# A helical minibinder on a Tox-PL-2 domain

The binder covers a largely hydrophobic surface of a Tox-PL-2 domain-containing protein from Cyanobacteriota. An N-terminal helix of the target presents two tyrosines, beside a patch of aliphatic and aromatic side chains bordered by a loop bearing proline and aspartate. The binder has 67 residues in three helices.

Target sequence: MDCAQAIQDYLMAYGIPGKKNQLYTGDSVGRDSYIYDDSIGGDAISTNGYHAGIAVVIQNQETVFDNHYPDGIDRESWMANLIFPSRLYLNRPFQVTEVPF

Starting binder: MKSAKEVFEEVAEEASDEEKETLKEAFGEIEESAENLDDDDDDDTREAFITAVLRALRVIIKILRDS

The predicted pose of the binder on its target:
């Protein structure tokens, strides 16, 4: 079940604009493609190098929703919580794609 | 591209009876705020509508997460 797509579809049905924020680990292979949420800990939230969240501007701030943040989280915190090995050890950032809707 | 009805139907398949009741109440708040917005489309009424939609979204996400 694709939670980000469901969130996007729901907001579009009510005419609320936003952006899909897709994160990709890039040239990572094997376990370097595992994405973790440092605020939650535990097992990887993605094993294929992709994770997405839906950003909505609320009171001039981007708030991101995904399956771990039903109440929303500011985009800077959302991005800071997500890691993969090369980000942590080599400072290689996520590749970020923002698709407005 | 999914409609609000299609999103609701997918979430309802995953929801318990208690979750369905909560979701019904949340959509009721959206309907009430939408009526207010139709009557008086100003910034406060629009903000209330968006808030109601996001409140229902919180319930939807929790249902999907727990299923």
């Amino acid at each position: 079940m694709d939670c980000a797509q469901a969130i996007q579809d729901y907001l579009m049905a009510y005419g609320i604009p936003g952006k899909k924020n897709q994160l990709y680990t890039g040239d990572s292979v094997g376990r370097d493609s595992y994405i973790y949420d440092d605020s939650i800990g535990g097992d990887a939230i993605s094993t294929n190098g992709y994770h997405a969240g839906i950003a909505v501007v609320i009171q001039n701030q981007e708030t991101v929703f995904d399956n771990h943040y039903p109440d929303g989280i500011d985009r800077e915190s959302w991005m800071a919580n997500l890691i993969f090995p090369s980000r942590l050890y080599l400072n290689r950032p996520f590749q970020v794609t923002e698709v407005p809707f | 591209m999914k409609s609000a009805k299609e999103v609701f139907e997918e979430v309802a398949e995953e929801a318990s009876d208690e979750e369905k009741e909560t979701l019904k109440e949340a959509f009721g708040e959206i309907e009430e705020s939408a009526e207010n917005l139709d009557d008086d489309d100003d910034d406060d009424t629009r903000e209330a509508f968006i808030t109601a939609v996001l409140r229902a979204l919180r319930v939807i996400i929790k249902i999907l997460r727990d299923s």

All structures and effects on binding described here are computed rather than measured. A script chooses the mutations, and each candidate is built on, and compared with, the incumbent, the best design so far.

## The first helix

The binder is changed by A4F, in helix 1, where alanine rests against target Tyr14. What follows for predicted binding is no net effect. Phe4 reaches target Tyr10, while binder Val7 loses that ring and binder Phe27 loses both tyrosines. The new contact seems merely to replace old ones, and the starting design stays.

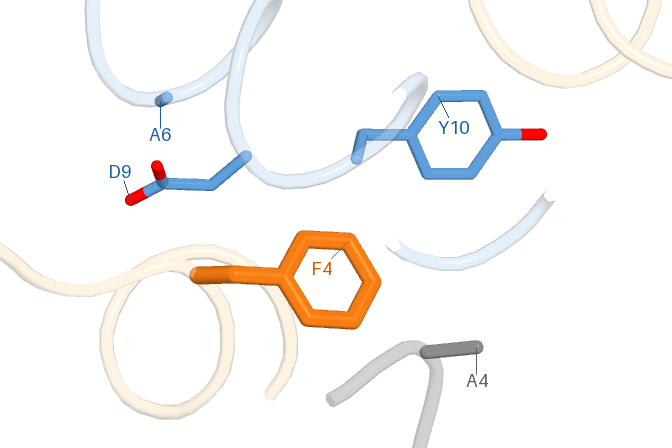
A4F near target Ala6, Asp9 and Tyr10, with the old binder laid onto the new pose; close-ups show old side chains gray, new ones orange and target residues blue. Dashes in these pictures mark polar contacts in a single prediction; a bond that most other predictions lack is treated as absent in the text.

E14Q removes a charge from helix 1, at a glutamate with no lasting target contact. The candidate is predicted to perform like the incumbent. Glutamine finds no partner either, so the charge probably matters little in this pose.

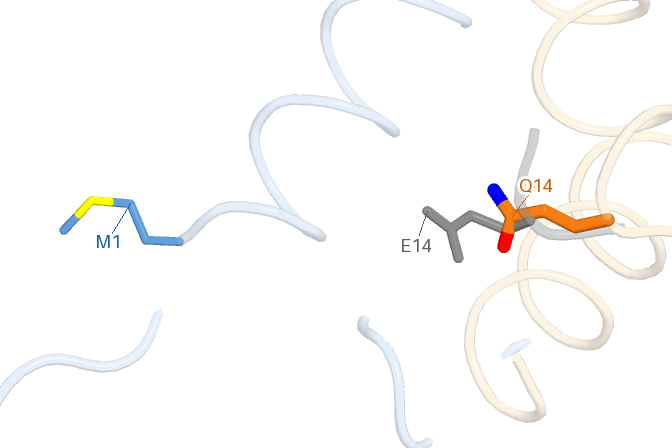
E14Q near target Met1.

## Helix 3 and the hydrophobic patch

V7A+V53I+A56E alters three neighbors of target Tyr10. Binder Val7 leans on it and Ala56 grazes it; Val53 hydrogen-bonds to it through the backbone and also lies against target Tyr14 and Ile16. In predicted binding, this is a large step backward, and no reliable complex emerges. Lost packing, crowding or a carboxylate beside the ring could each be responsible.

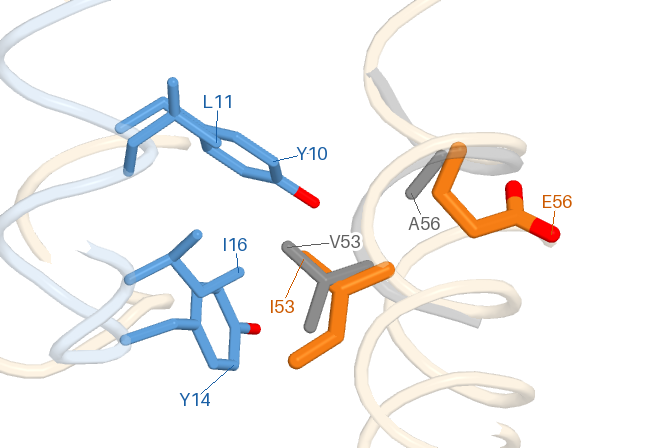
V53I and A56E with target Tyr10, Leu11, Tyr14 and Ile16.

E47N replaces a helix 3 glutamate that only brushes target Gln59. The expected result is no net change in binding. Asn47 has no persistent contact, which suggests that the original touch contributes little.

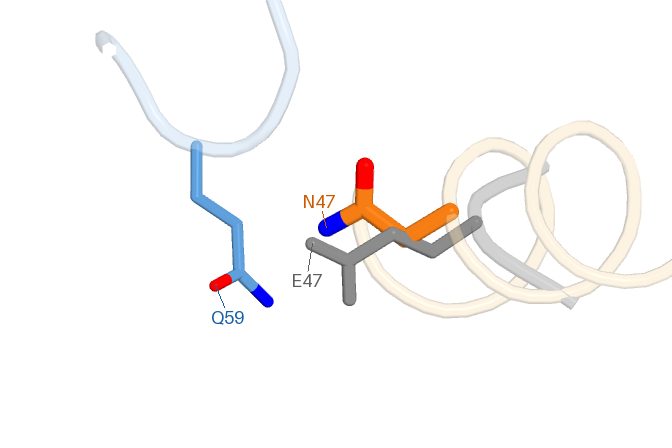
E47N near target Gln59.

V53F+L57Q+I60T changes three binder residues that meet target Tyr10, among them Leu57, which also contacts target Ile7 and Phe65. The candidate is predicted to underperform the incumbent, and its placement is uncertain. Glutamine and threonine bring polar groups to a greasy surface, while phenylalanine demands extra room; any of these may be costly.

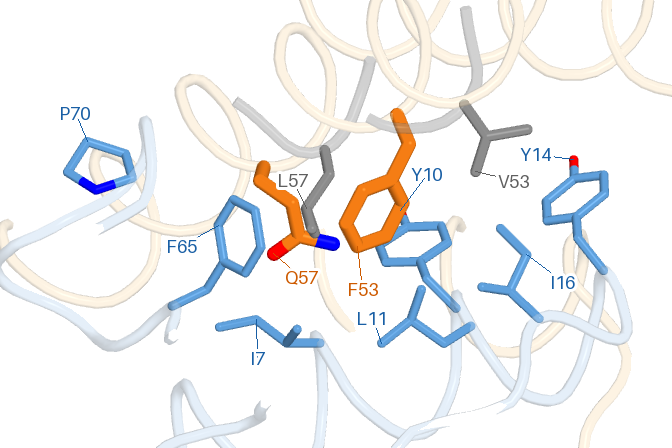
V53F and L57Q amid target Ile7, Tyr10, Tyr14, Ile16 and Phe65.

I30A+L57M+L64R again involves Leu57, along with Ile30, which lies on target Tyr14 from helix 2, and Leu64, which skims target Met1 and Ala6. For modelled binding, it is neither a gain nor a loss. Ala30 still touches target Tyr14, Met57 meets target Ile7, Leu11 and Phe65, and Arg64 reaches target Cys3.

Elsewhere, binder Lys2 forms a salt bridge with target Asp9 and binder Glu31 hydrogen-bonds to target Tyr14. Against this, binder Glu10 nears the like-charged Asp9, and binder Phe27, Val53 and Leu54 give up contacts. Flexible, nonpolar methionine appears to be an acceptable substitute for leucine, but the incumbent stays.

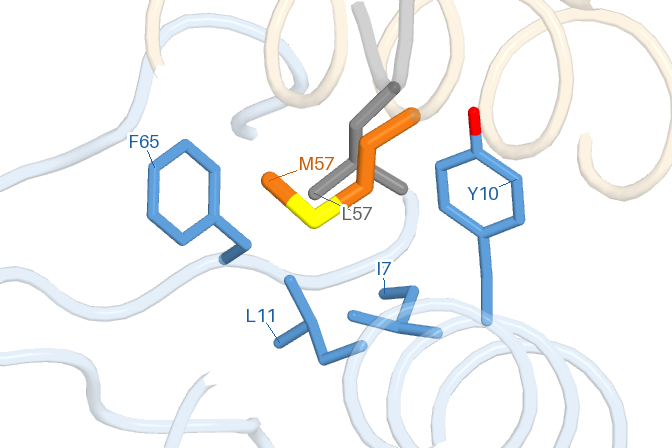
L57M with target Ile7, Tyr10, Leu11 and Phe65.

E47Y+A56G+I61Q combines two lightly engaged positions with Ile61, which nestles among target Ile7, Phe65, Asn67 and Pro70. A large impairment of binding is predicted, with no trustworthy pose. An amide may suit that mostly nonpolar site poorly, and glycine can weaken a helix, but the effects cannot be separated.

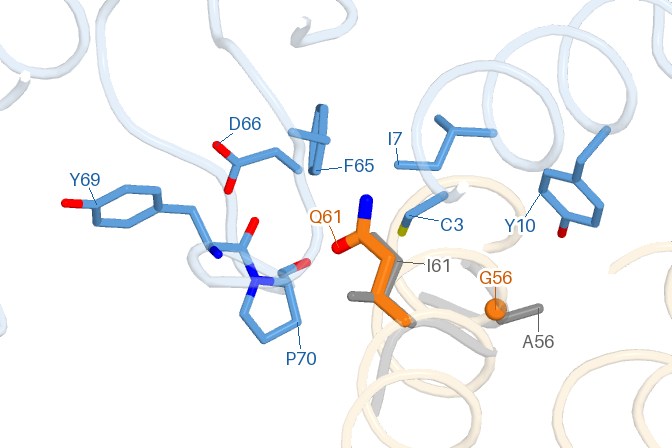
I61Q and A56G near target Ile7, Tyr10, Phe65 and Pro70, with the variant laid onto the earlier design's pose.

F27L+L54H+L57Y replaces Phe27, which spans both target tyrosines, Leu54, which covers target Ile58 and Phe65, and Leu57 beside it. The candidate falls far below the incumbent in predicted binding and cannot be placed with confidence. Rigid rings with polar groups may fit badly where the leucines sit, and the smaller residue at 27 could also contribute.

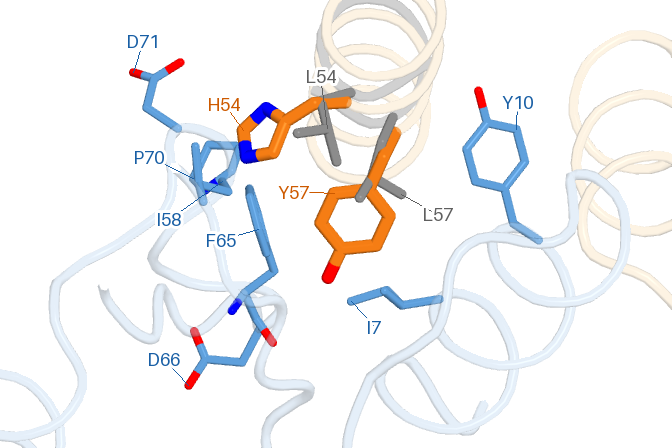
L57Y and L54H near target Ile7, Tyr10, Ile58 and Phe65, with the variant laid onto the earlier design's pose.

## The patch and its rim

R58Y exchanges a helix 3 arginine that lies along target Pro70 and Asp71 and forms a salt bridge with the latter. In computed binding, it comes out level with the incumbent. Tyr58 covers both residues without the charge pair, so covering this loop may count for as much as complementing its charge. Arginine is retained.

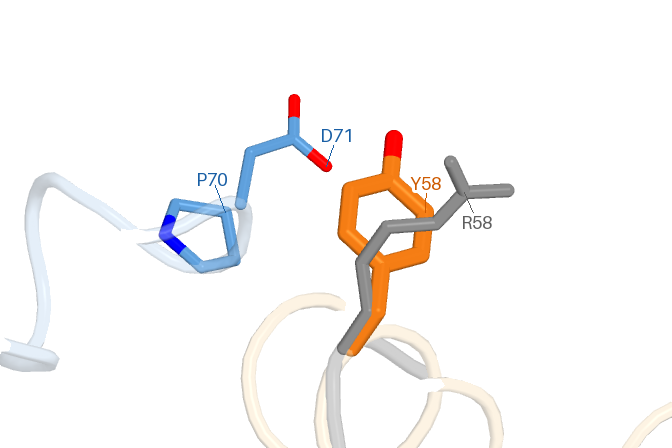
R58Y with target Pro70 and Asp71.

F49M+L57V+I60A trims three hydrophobic residues of helix 3: Phe49 on target Tyr14, Leu57 on target Ile7, Tyr10 and Phe65, and Ile60 on target Tyr10. What follows is a severe predicted impairment, with no dependable binding mode. The smaller side chains plausibly leave gaps around the tyrosines.

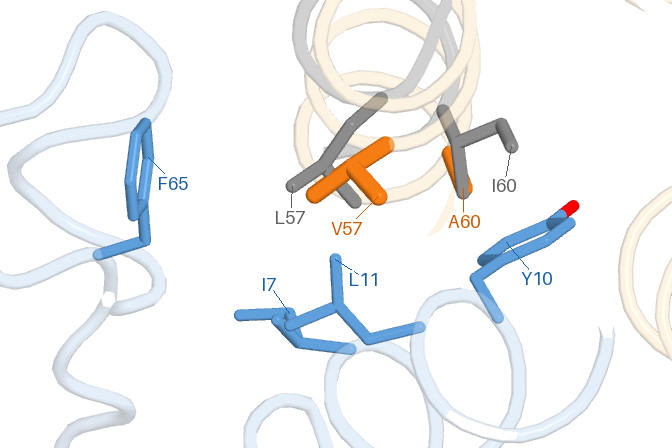
L57V and I60A with target Ile7, Tyr10, Leu11 and Phe65.

K2D reverses a charge in the binder's N-terminal loop, where lysine lightly touches target Asp9 and Ala13. The candidate is expected to bind about as well as the incumbent. Asp2 has no stable contact, and binder Val7 and Phe27 slip off target Tyr10 and Tyr14, respectively. A mobile terminus may let the aspartate avoid the target's negative charge.

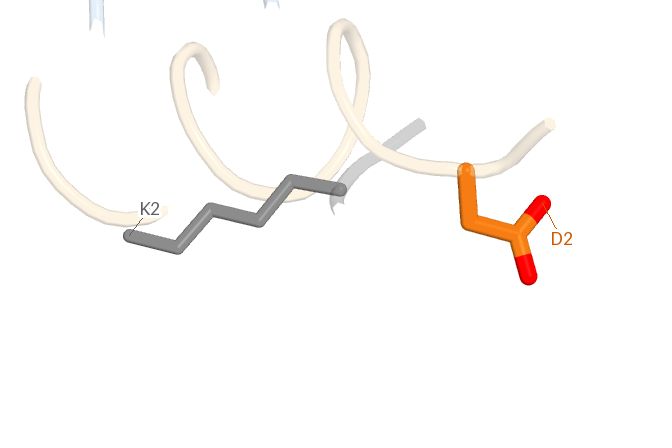
K2D, with the old binder laid onto the new pose and no target residue close enough to draw.

E47L+V53W+R65N changes Val53, set among target Tyr10, Tyr14 and Ile16, and two peripheral residues: Glu47 near target Gln59, and Arg65, which skirts target Asn67, His68 and Pro70. For predicted binding, this is a major setback, and the pose is unresolved. Every candidate enlarging Val53 has fared worse, hinting at limited space, although each carries other mutations.

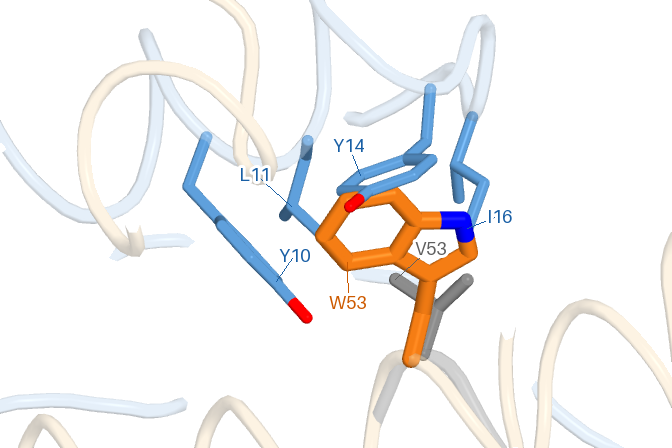
V53W among target Tyr10, Leu11, Tyr14 and Ile16, with the variant laid onto the earlier design's pose.

I50L moves a side-chain branch in helix 3, where isoleucine makes only glancing contact with target Ile16. The predicted consequence is enhanced binding. Leu50 settles against Ile16 as binder Val53 leaves it, and binder Lys2 gains a salt bridge to target Asp9. Leucine branches farther from the backbone and favors helices, which may improve the fit. This candidate becomes the incumbent.

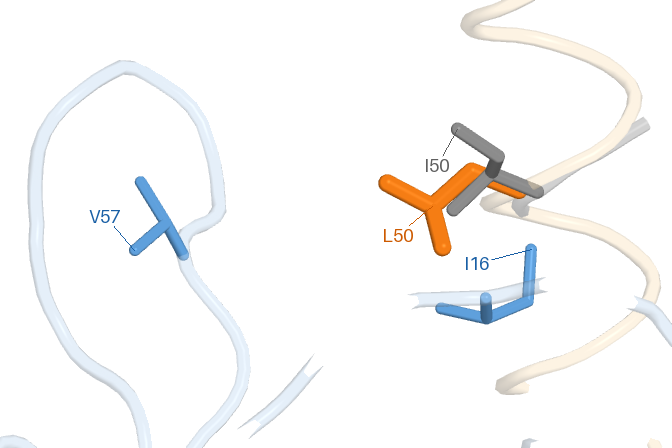
I50L with target Ile16 and Val57.

E47P+L57F+R65L alters the marginal contacts of Glu47 and Arg65, together with Leu57 on target Ile7, Tyr10 and Phe65. The candidate is predicted to underperform the new incumbent by a wide margin, and no convincing complex forms. Proline may disrupt helix 3, or phenylalanine may be too rigid for a site that accepts leucine and methionine.

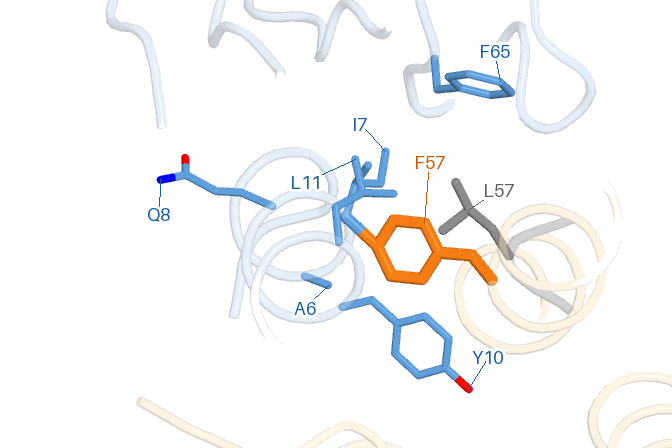
L57F amid target Ile7, Tyr10, Leu11 and Phe65.

## The chain ends and outlying positions

S3T+T45A changes Ser3, a loop residue just within reach of target Ala13, and Thr45, which sits in helix 3 without a regular target partner. In predicted binding, it is an improvement and becomes the incumbent. Thr3 still only brushes Ala13, and Ala45 stays clear of the target, so contacts do not explain the gain. Alanine may stabilize the helix, but neither mutation is tested alone.

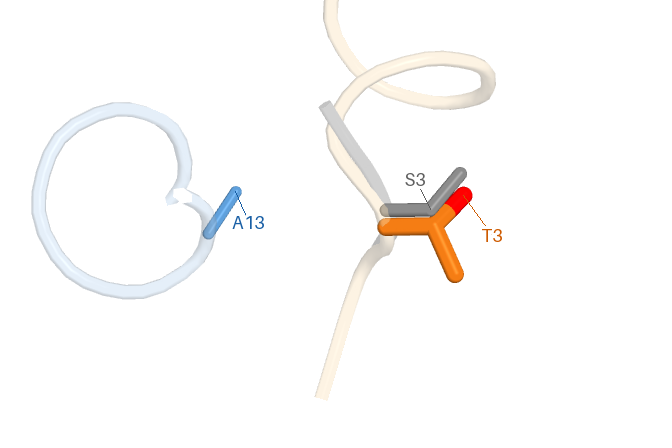
S3T beside target Ala13.

A26V+S67N affects helix 2 and the binder's C-terminus, and neither original residue holds a target contact. What follows is a large loss of predicted binding. The replacements make no lasting contacts either, leaving the result unexplained at the interface. One possibility is that β-branched valine disturbs the helical bundle.

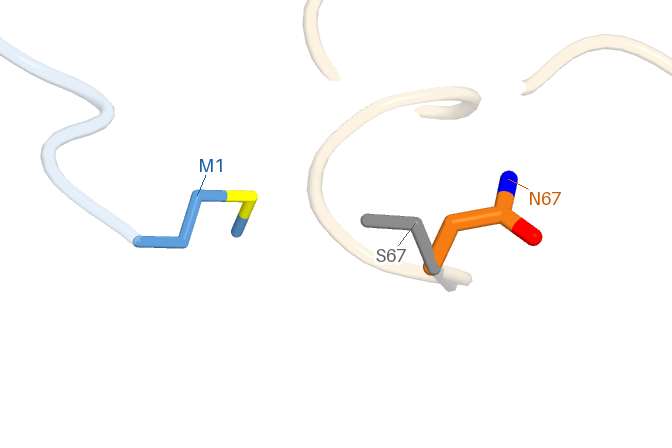
S67N near target Met1.

## Around the two tyrosines

A4G+E18G+F27H replaces Ala4 on target Tyr14, Phe27 on both target tyrosines, and Glu18, a helix 2 residue away from the interface. The candidate is predicted to perform far worse than the incumbent. His27 hydrogen-bonds to target Tyr14, Gly4 only skims target Ala13 and Tyr14, Gly18 remains unengaged, and binder Lys2 no longer lies against target Asp9. Reduced packing or glycine-loosened helices might be the cause.

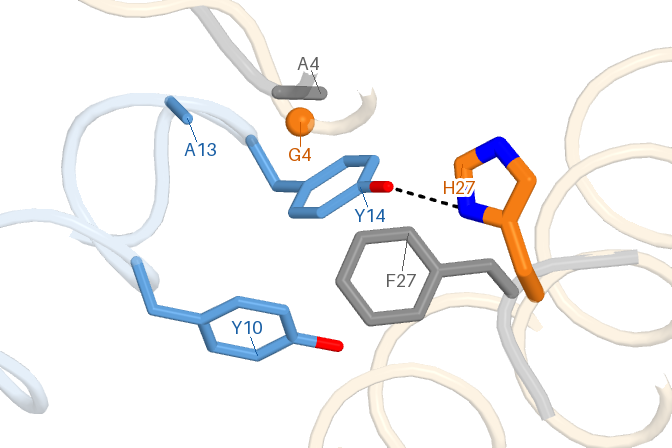
F27H and A4G with target Tyr10, Ala13 and Tyr14.

A4L+V7F+F49G enlarges Ala4, on target Tyr14, and Val7, on target Asp9 and Tyr10, while removing the Phe49 ring from target Tyr14. In modelled binding, this is a long step backward, with no well-defined pose. Helix 1 may become crowded, while glycine could leave a cavity and weaken helix 3.

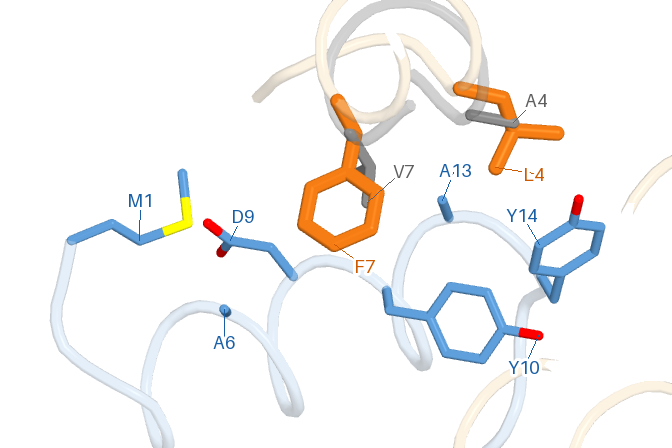
V7F and A4L near target Asp9, Tyr10, Ala13 and Tyr14.

The binder is changed by A4G+F27H+I30V, where Ala4 touches target Tyr14, and Phe27 and Ile30 each contact both tyrosines. What follows is a large enhancement of predicted binding, making this the incumbent. His27 now stacks against and hydrogen-bonds to target Tyr10, Val30 keeps both tyrosines, and Gly4 makes only faint contact.

Binder Glu31 gains a hydrogen bond to target Tyr14, while binder Val11 meets target Met1 and binder Glu14 hydrogen-bonds to its backbone. Binder Val53 loses its backbone hydrogen bond and its contact with Tyr14, and binder Lys2 loses packing against target Asp9. Smaller side chains may let the helices reseat around the tyrosines. Because A4G+F27H also occurs in a much poorer candidate, the difference lies in adding I30V, keeping Glu18, or both.

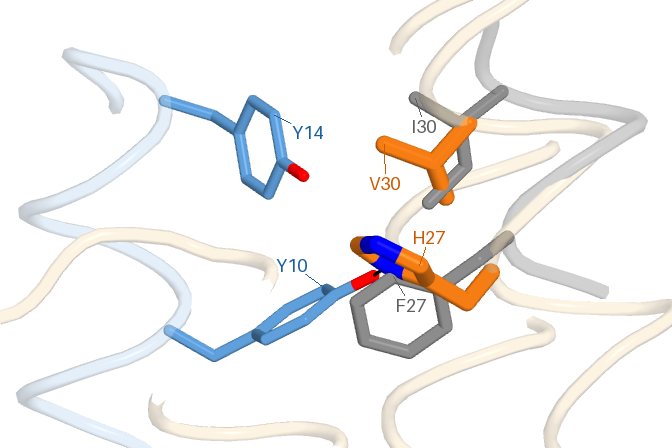
F27H and I30V with target Tyr10 and Tyr14.

## The interface as a whole

The best design carries S3T+A4G+F27H+I30V+T45A+I50L. Its modelled interface is confident, and its predicted binding is far better than that of the starting design.

Final binder: MKTGKEVFEEVAEEASDEEKETLKEAHGEVEESAENLDDDDDDDAREAFLTAVLRALRVIIKILRDS

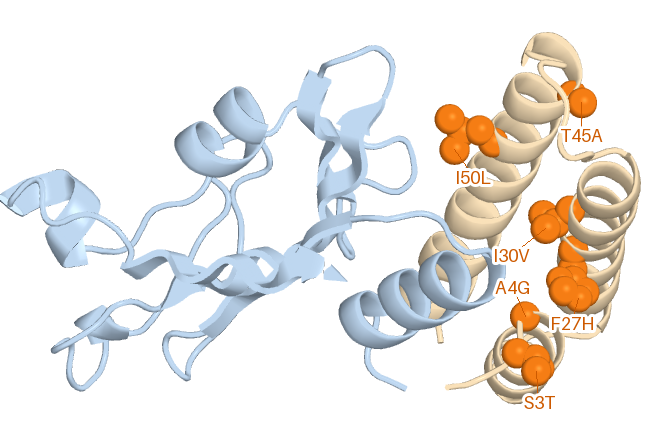
The final complex, with the target pale blue, the binder pale orange and side chains that differ from the start as orange spheres.

The predictions favor a nonpolar face on helix 3. Binder Val53, Ala56, Leu57 and Ile60 surround target Tyr10, Phe49 covers target Tyr14 and Ile16, Leu54 meets target Ile58 and Phe65, and Ile61 lies among target Cys3, Ile7, Phe65 and Pro70. Leucine is preferred to isoleucine at 50, although its contact with target Ile16 is not prominent in the final complex.

Around the target's tyrosines, the favored combination is glycine at binder position 4, histidine at 27 and valine at 30, with Glu31 helping to satisfy the hydroxyls. At the rim, binder Lys2 and Arg58 pair with target Asp9 and Asp71, though neither charge appears essential.

The predictions argue against enlarging Val53, putting rings, polar groups or short side chains at 57, and shrinking or polarizing the other hydrophobic residues of helix 3. They also suggest caution with proline or glycine inside that helix, and with mutations away from the interface, which can shift predicted binding either way. These warnings rest on combined mutations, so they describe unfavorable patterns more securely than individual substitutions.